User: The target is an XRE family transcriptional regulator from Streptomyces.

Target sequence: MRPKYPKHRLVSPDLLKLLMKRTGTGREVSVRDLADIVGVPHQTIGHLTAGTRIDVDGGLAHRIAAAIGVDDAILWIPVQRAGLMLLGAAADDRTTADPQATVA

Starting binder: SKKEKLEKQLVLLFVMLLYAMEAEKKGVSKKDTEEMQESVVDVHFAYRRGDLKKFMKKEYKRVEKIVKKVPKLKSILKVVKKIYKKVMQ

Predicted structure:
């Protein structure tokens, strides 16, 4: 069985909570509001804000970012590419021989 | 565009700094983490508005002050500084 999207990891539960107050649309969204918008049980969002379950399907990750009105990349790192995203940014500047390039 | 790519890269580097700070368990205060979260939000929306350069000098200084307290992030901060200078030139 093939998933619709690869798993995405929440960058920061506290950033998510902050963005729920300072949305890209200018309107606060509660845990319940966000859950209703994206079509999941509210405890799914609760786990994200609490940091207890922070990996979700990429489709859900996108819907959460869209509902908040922000780019996916501020909230989510694709789990397979978390370290590569850091390496990709550093490698494009070839003058940054960062020994910590493997940090996720 | 080349400029837009650099600006997006800088915003993503701020997110990466926050991610790394959040991974540190000791030596990072809640206040500093909250200020970093605020800075990430501010730079993201400034980028979305097309105003990143206007606000980035202030935001970079805020982030540099916070991140310098975390020795493990020194190498990441060095990369951030380099991209910041390219964006601001």
């Amino acid at each position: 069985m093939r998933p619709k999207y690869p798993k995405h990891r929440l960058v920061s539960p506290d950033l998510l909570k902050l963005l729920m107050k300072r949305t890209g649309t200018g309107r606060e969204v509660s845990v319940r509001d966000l859950a209703d918008i994206v079509g999941v049980p509210h405890q799914t969002i609760g786990h994200l804000t609490a940091g207890t379950r922070i990996d979700v399907d990429g489709g859900l990750a996108h819907r959460i970012a869209a509902a908040i009105g922000v780019d996916d990349a501020i909230l989510w790192i694709p789990v397979q590419r978390a370290g590569l995203m850091l390496l990709g940014a550093a490698a494009d500047d070839r003058t940054t021989a960062d020994p910590q390039a493997t940090v996720a | 565009s080349k400029k837009e790519k650099l600006e997006k890269q800088l915003v993503l580097l701020f997110v990466m700094l926050l991610y790394a700070m959040e991974a540190e368990k000791k030596g990072v205060s809640k206040k500093d983490t909250e200020e970093m979260q605020e800075s990430v939000v501010d730079v993201h929306f400034a980028y979305r508005r097309g105003d990143l350069k206007k606000f980035m000098k202030k935001e970079y200084k805020r982030v540099e002050k916070i991140v310098k307290k975390v020795p493990k992030l020194k190498s990441i901060l060095k990369v951030v500084k380099k991209i910041y200078k390219k964006v601001m030139q």

Reply: All structures and binding effects here are computed predictions, not measurements.

User: Binder L18 touches target L15, and binder Q37 touches target D14. What do L18N and Q37R do together?

Reply: They bring a large predicted loss, so the starting design remains the current lead. No reliable bound arrangement emerges. A polar asparagine may spoil the hydrophobic contact with target L15, but the two effects cannot be separated here.

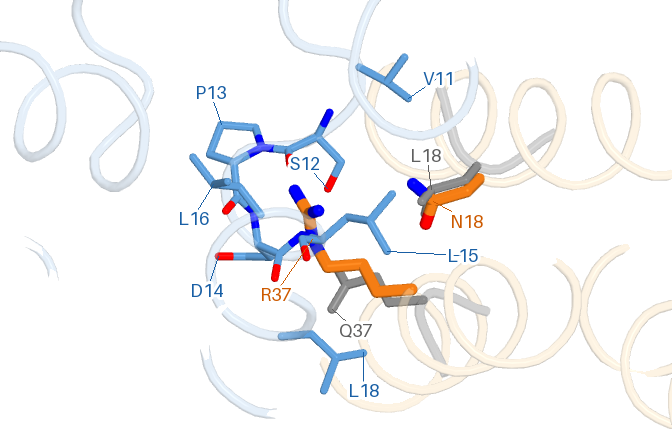
Q37R and L18N overlaid on the earlier pose near target D14, L15 and L18, with old side chains gray, new ones orange and target residues blue. The close-ups each come from a single predicted structure, whose polar contacts are dashed; the text counts only contacts that most of the models share.

User: What about V15T with Y19F? Binder V15 rests against target V11 and I74, and binder Y19 against target V11 and I77.

Reply: This variant is a much poorer predicted binder, with no dependable placement on the target. Adding a hydroxyl beside hydrophobic residues could be costly, as could removing the tyrosine's.

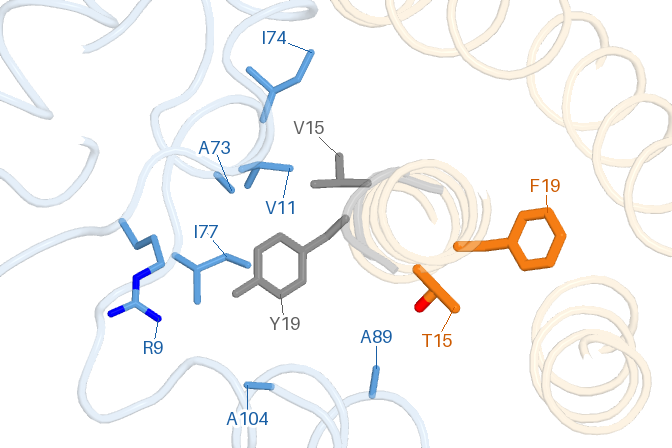
Y19F and V15T on the earlier pose, beside target V11, I74 and I77.

User: Binder E22 hydrogen-bonds to target S12, while binder F45 lies against target L19, G24 and V70. How do E22R and F45L fare?

Reply: Predicted affinity decreases sharply, and the binder's position becomes uncertain. The charge reversal may disrupt the serine contact, or leucine may cover too little of the ring's patch.

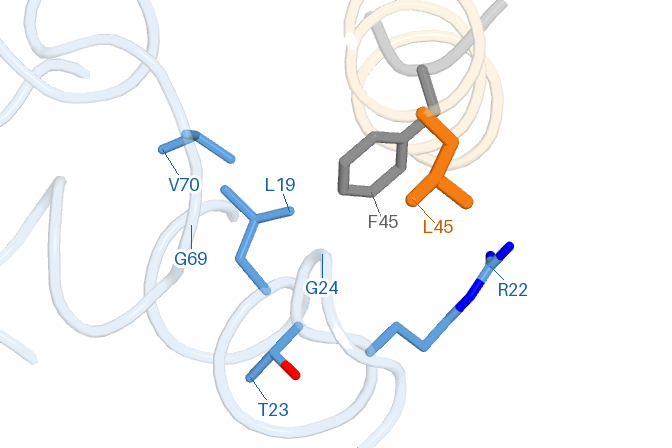
F45L near target L19, G24 and V70.

User: And M16Q with Q37R? Binder M16 has no consistent partner, and binder Q37 touches target D14.

Reply: The pair gives a large predicted gain and becomes the current lead. Binder R37 forms a salt bridge with target D14 and lies along target L15 and L18. The binder shifts, bringing its V41 against target R22 while giving up some packing on target S12, I74 and I77.

Arginine plausibly suits an acid bordered by leucines, though M16Q may contribute. Since Q37R appears here too, L18N looks the likelier cause of the first variant's loss.

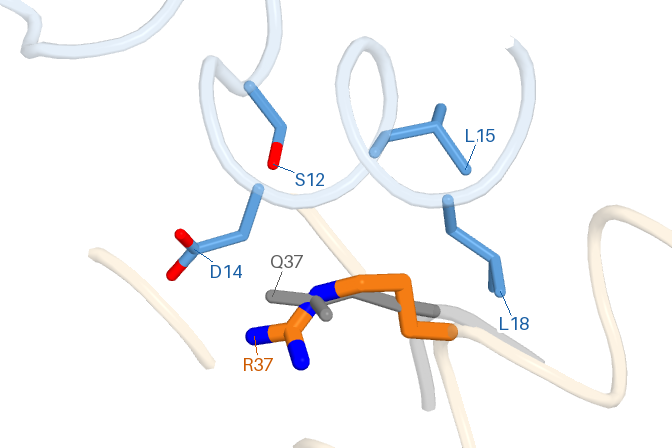
Q37R beside target D14, L15 and L18.

User: Binder V15 now touches target I74, and binder E38 touches target L18 and pairs with target R22. What follows from V15R and E38D?

Reply: Predicted affinity increases, and both changes join the current lead. In an adjusted pose, binder R15 stretches over target V11, I74 and I77 and hydrogen-bonds to the backbone of target A73. Binder D38 keeps the salt bridge but leaves target L18, and binder R48 gains contact with target V70. Arginine's long stem and polar tip may suit this site, although either change could be responsible.

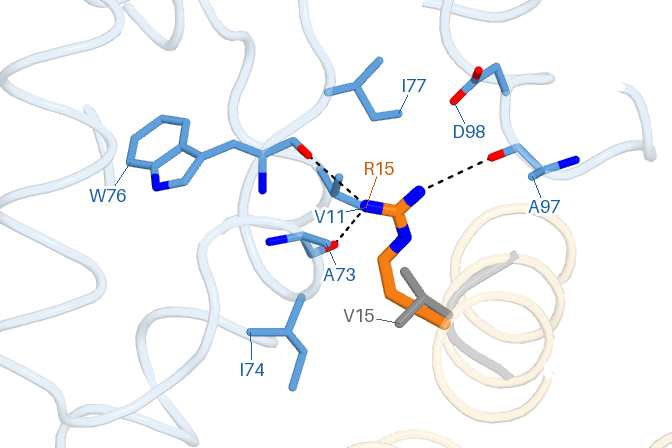
V15R near target V11, A73, I74 and I77, with the old binder overlaid on the new pose.

User: Binder H44 sits against target V70, D71 and I74 and hydrogen-bonds to the D71 backbone. What does H44N do?

Reply: It is predicted to be very harmful. Asparagine retains only target V70. The binder moves and its R15 leaves target V11, although its K8 gains a salt bridge with target D71. The histidine ring probably combines packing and hydrogen bonding in a way the smaller amide cannot.

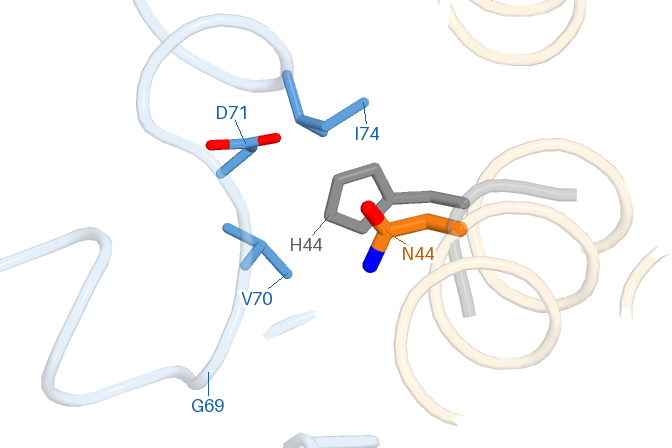
H44N beside target V70, D71 and I74.

User: How about Y19H and F45I? Binder Y19 touches target V11, and binder F45 covers target L19, R22, T23, G24 and V70.

Reply: The predicted loss is large. Binder H19 still reaches target V11, but binder I45 only grazes target T23 and G24. As the pose changes, binder R48 loses its packing on target V70 and its salt bridge with target D71. The missing ring at 45 is a plausible cause, though Y19H may share the blame.

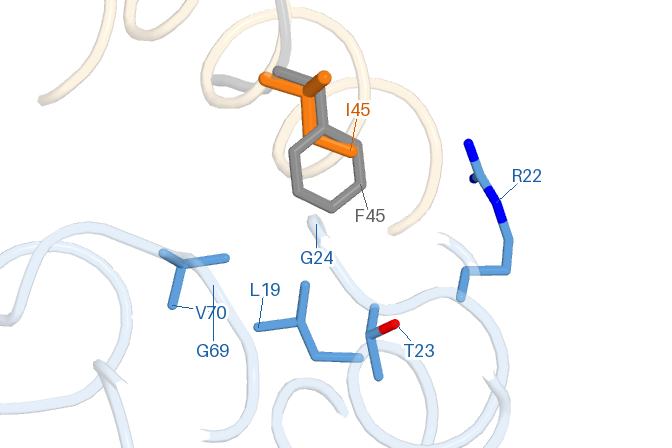
F45I near target L19, T23, G24 and V70.

User: Binder R15 spans target V11, I74 and I77 and bonds to the target A73 backbone. What happens with R15M?

Reply: Predicted affinity decreases steeply. Methionine touches target A73 and I74 without the hydrogen bond. The binder also shifts, separating its R37 from target L18 and its V40 from target L15. A long hydrophobic side chain seems insufficient without arginine's reach and donor tip.

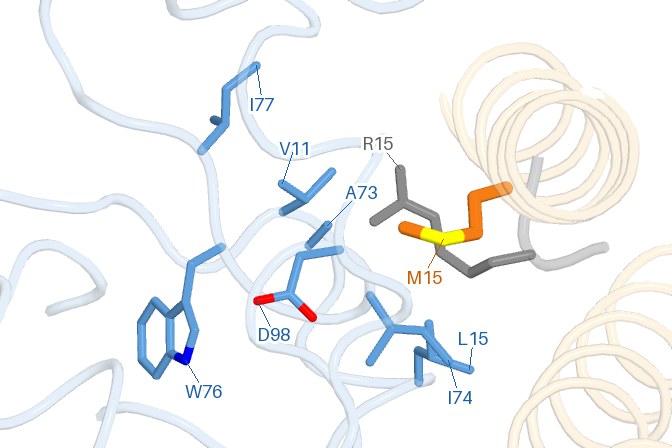
R15M beside target V11, A73, I74 and I77.

User: Suppose R15V accompanies F45S, altering the binder's contacts around target I74 and target L19?

Reply: That makes a far poorer predicted binder, without a trustworthy pose. Valine cannot supply arginine's hydrogen bond and serine offers little packing surface, so both sites may suffer.

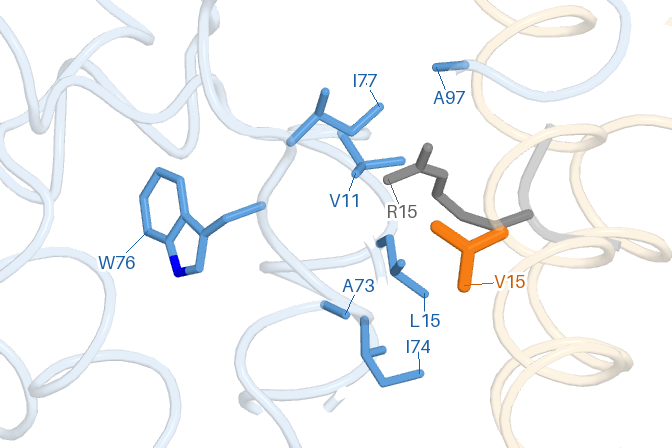
R15V near target V11, A73 and I74.

User: What of R15E with I76V? Binder R15 has those same contacts around target A73, and binder I76 touches target T96.

Reply: Together they are predicted to be strongly harmful, leaving the complex poorly defined. A charged glutamate cannot donate a hydrogen bond to a backbone carbonyl and probably fits badly among hydrophobic residues. The share due to I76V is unknown.

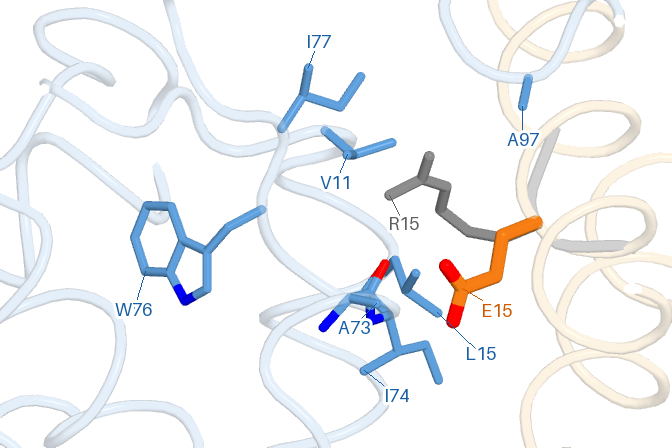
R15E on the earlier pose, near target V11, A73, I74 and I77.

User: Binder V41 nestles against target L18, L19 and R22, and binder H44 against target V70, D71 and I74. How do V41I and H44L compare?

Reply: A large predicted loss follows, with no convincing docked position. Leucine lacks histidine's hydrogen-bonding ability, and isoleucine may crowd the target's leucines.

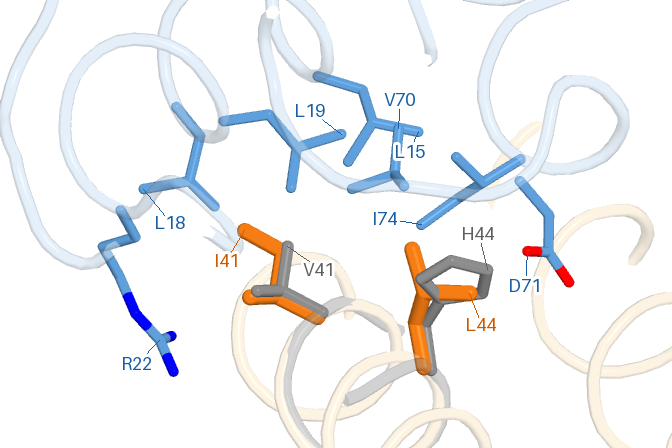
V41I and H44L on the earlier pose, facing target L18, L19, D71 and I74.

User: What does F45S do alone, where the ring covers target L19, R22 through G24, and V70?

Reply: It is predicted to be harmful. Serine makes no lasting contact, and binder R48 slips off target V70, suggesting that the ring also supports its neighbor. The loss is milder than with R15V added, which again argues for arginine at binder position 15.

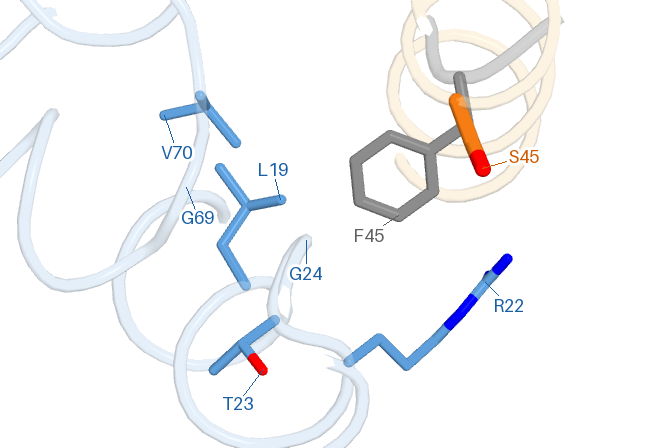
F45S near target L19, R22, T23, G24 and V70.

User: Binder R48 bonds to the target G69 backbone, touches target V70 and pairs with target D71. Binder I76 touches target T96. What about R48S plus I76Q?

Reply: Predicted affinity decreases. Neither new residue engages the target consistently, and the binder shifts so that its K8 pairs with target D71. Losing arginine's polar network is a likely cost, but I76Q may matter too.

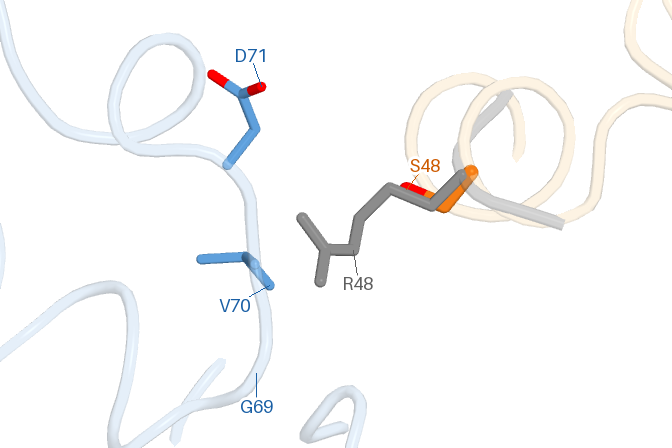
R48S beside target G69, V70 and D71.

User: Binder E22 hydrogen-bonds to target S12 but lies near the like-charged target D14. How does E22F fare?

Reply: It is a much poorer predicted binder and cannot be placed reliably. Losing the hydrogen bond or adding a bulky ring at this polar spot apparently outweighs any relief from repulsion.

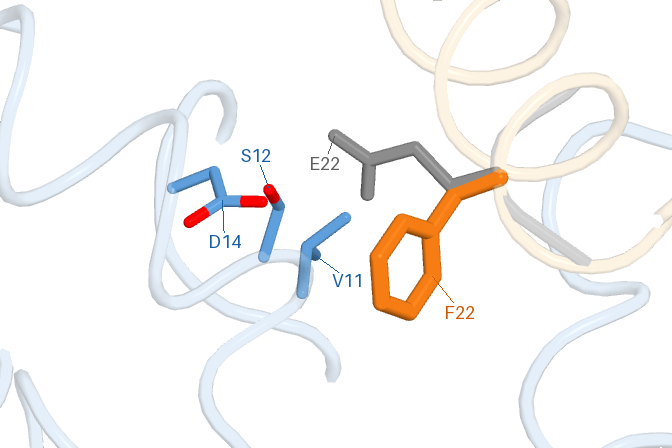
E22F on the earlier pose, near target V11, S12 and D14.

User: And V41I with F45Q? Both original binder residues touch target L19 and R22.

Reply: Predicted affinity decreases greatly, and no clear binding mode remains. Glutamine may be too polar for the ring's patch. V41I has now appeared in two large losses, but neither isolates it.

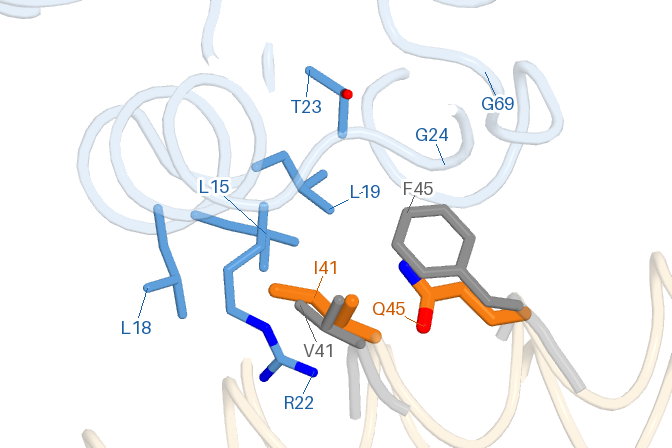
F45Q and V41I near target L18, L19, R22 and G24.

User: Binder Y19 touches target V11. What is the effect of Y19V?

Reply: It is predicted to be helpful, and this variant becomes the current lead. Valine keeps the contact with target V11 while the pose adjusts. A compact side chain may let the binder settle better, but the contacts alone do not explain the gain.

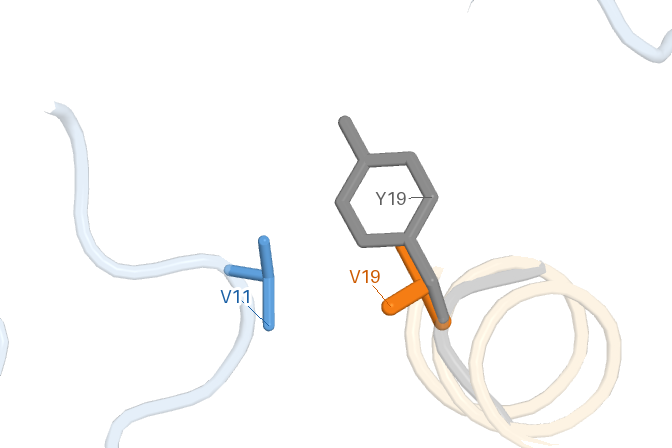
Y19V beside target V11, with the old binder overlaid on the new pose.

User: What about E22Q and R48S? Binder E22 bonds to target S12, and binder R48 engages target G69, V70 and D71.

Reply: The result is a large predicted loss. Binder Q22 keeps the hydrogen bond, but binder S48 has no stable partner. In the shifted pose, binder V19 leaves target V11 and binder K8 pairs with target D71. Both variants containing R48S lose ground, which implicates the missing arginine without clearing E22Q.

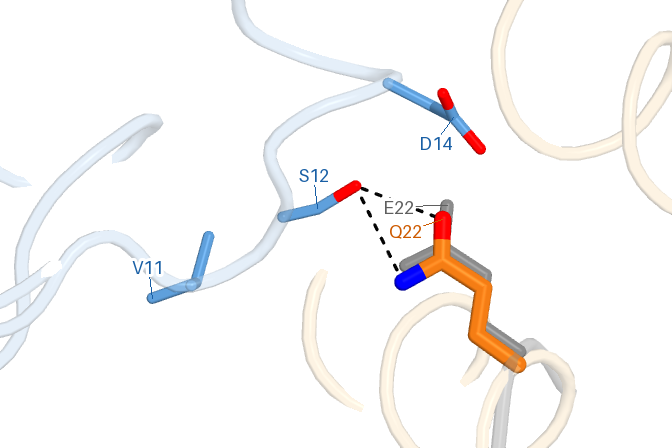
E22Q near target V11, S12 and D14.

User: Binder V19 touches target V11, and binder D42 forms a salt bridge with target R22. What do V19A and D42F do?

Reply: They are predicted to be very harmful, and the bound geometry becomes unclear. Alanine may be too short to reach target V11, while phenylalanine cannot maintain the salt bridge.

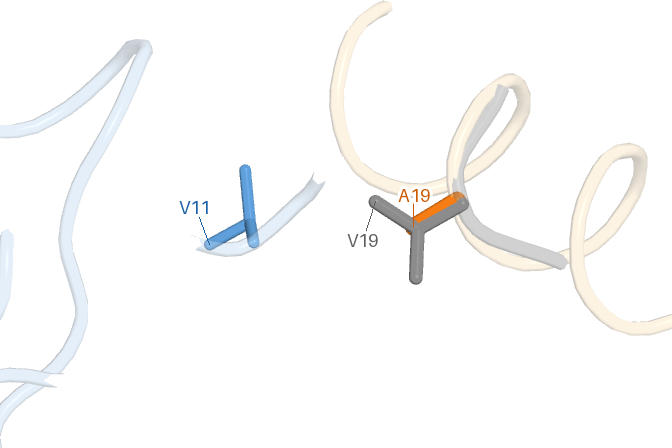
V19A on the earlier pose, beside target V11.

User: Which design is best overall?

Reply: The one carrying V15R, M16Q, Y19V, Q37R and E38D. It is a far better predicted binder than the start, with a confidently modelled interface.

Its sequence: SKKEKLEKQLVLLFRQLLVAMEAEKKGVSKKDTEEMRDSVVDVHFAYRRGDLKKFMKKEYKRVEKIVKKVPKLKSILKVVKKIYKKVMQ

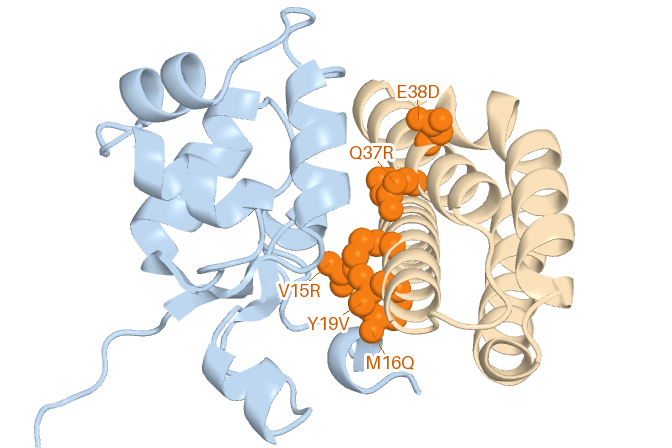
The final complex, with the target pale blue, the binder pale orange and side chains that differ from the start as orange spheres.

User: What does this target want from a binder?

Reply: The predictions favor two helices covering target V11, L15, L18, L19, V70 and I74, with polar partners around that hydrophobic patch.

Single changes give the clearest guidance. On the binder, they favor arginine at 15 and histidine at 44, each combining packing with a hydrogen bond to the target backbone. They also favor phenylalanine's broad ring at 45, a compact valine at 19, and hydrogen-bonding glutamate over a bulky ring at 22.

Paired changes and modelled contacts support the rest less directly. Binder L18, V40 and V41 supply hydrophobic packing. Binder R37 and R48 complement target D14 and D71, while binder acids at 38 and 42 meet target R22.

The predictions argue against shrinking binder positions 44 and 45 or trading hydrogen bonds at 15 and 22 for purely hydrophobic contact. More tentatively, they disfavor making binder position 18 polar or removing the salt bridges at 42 and 48.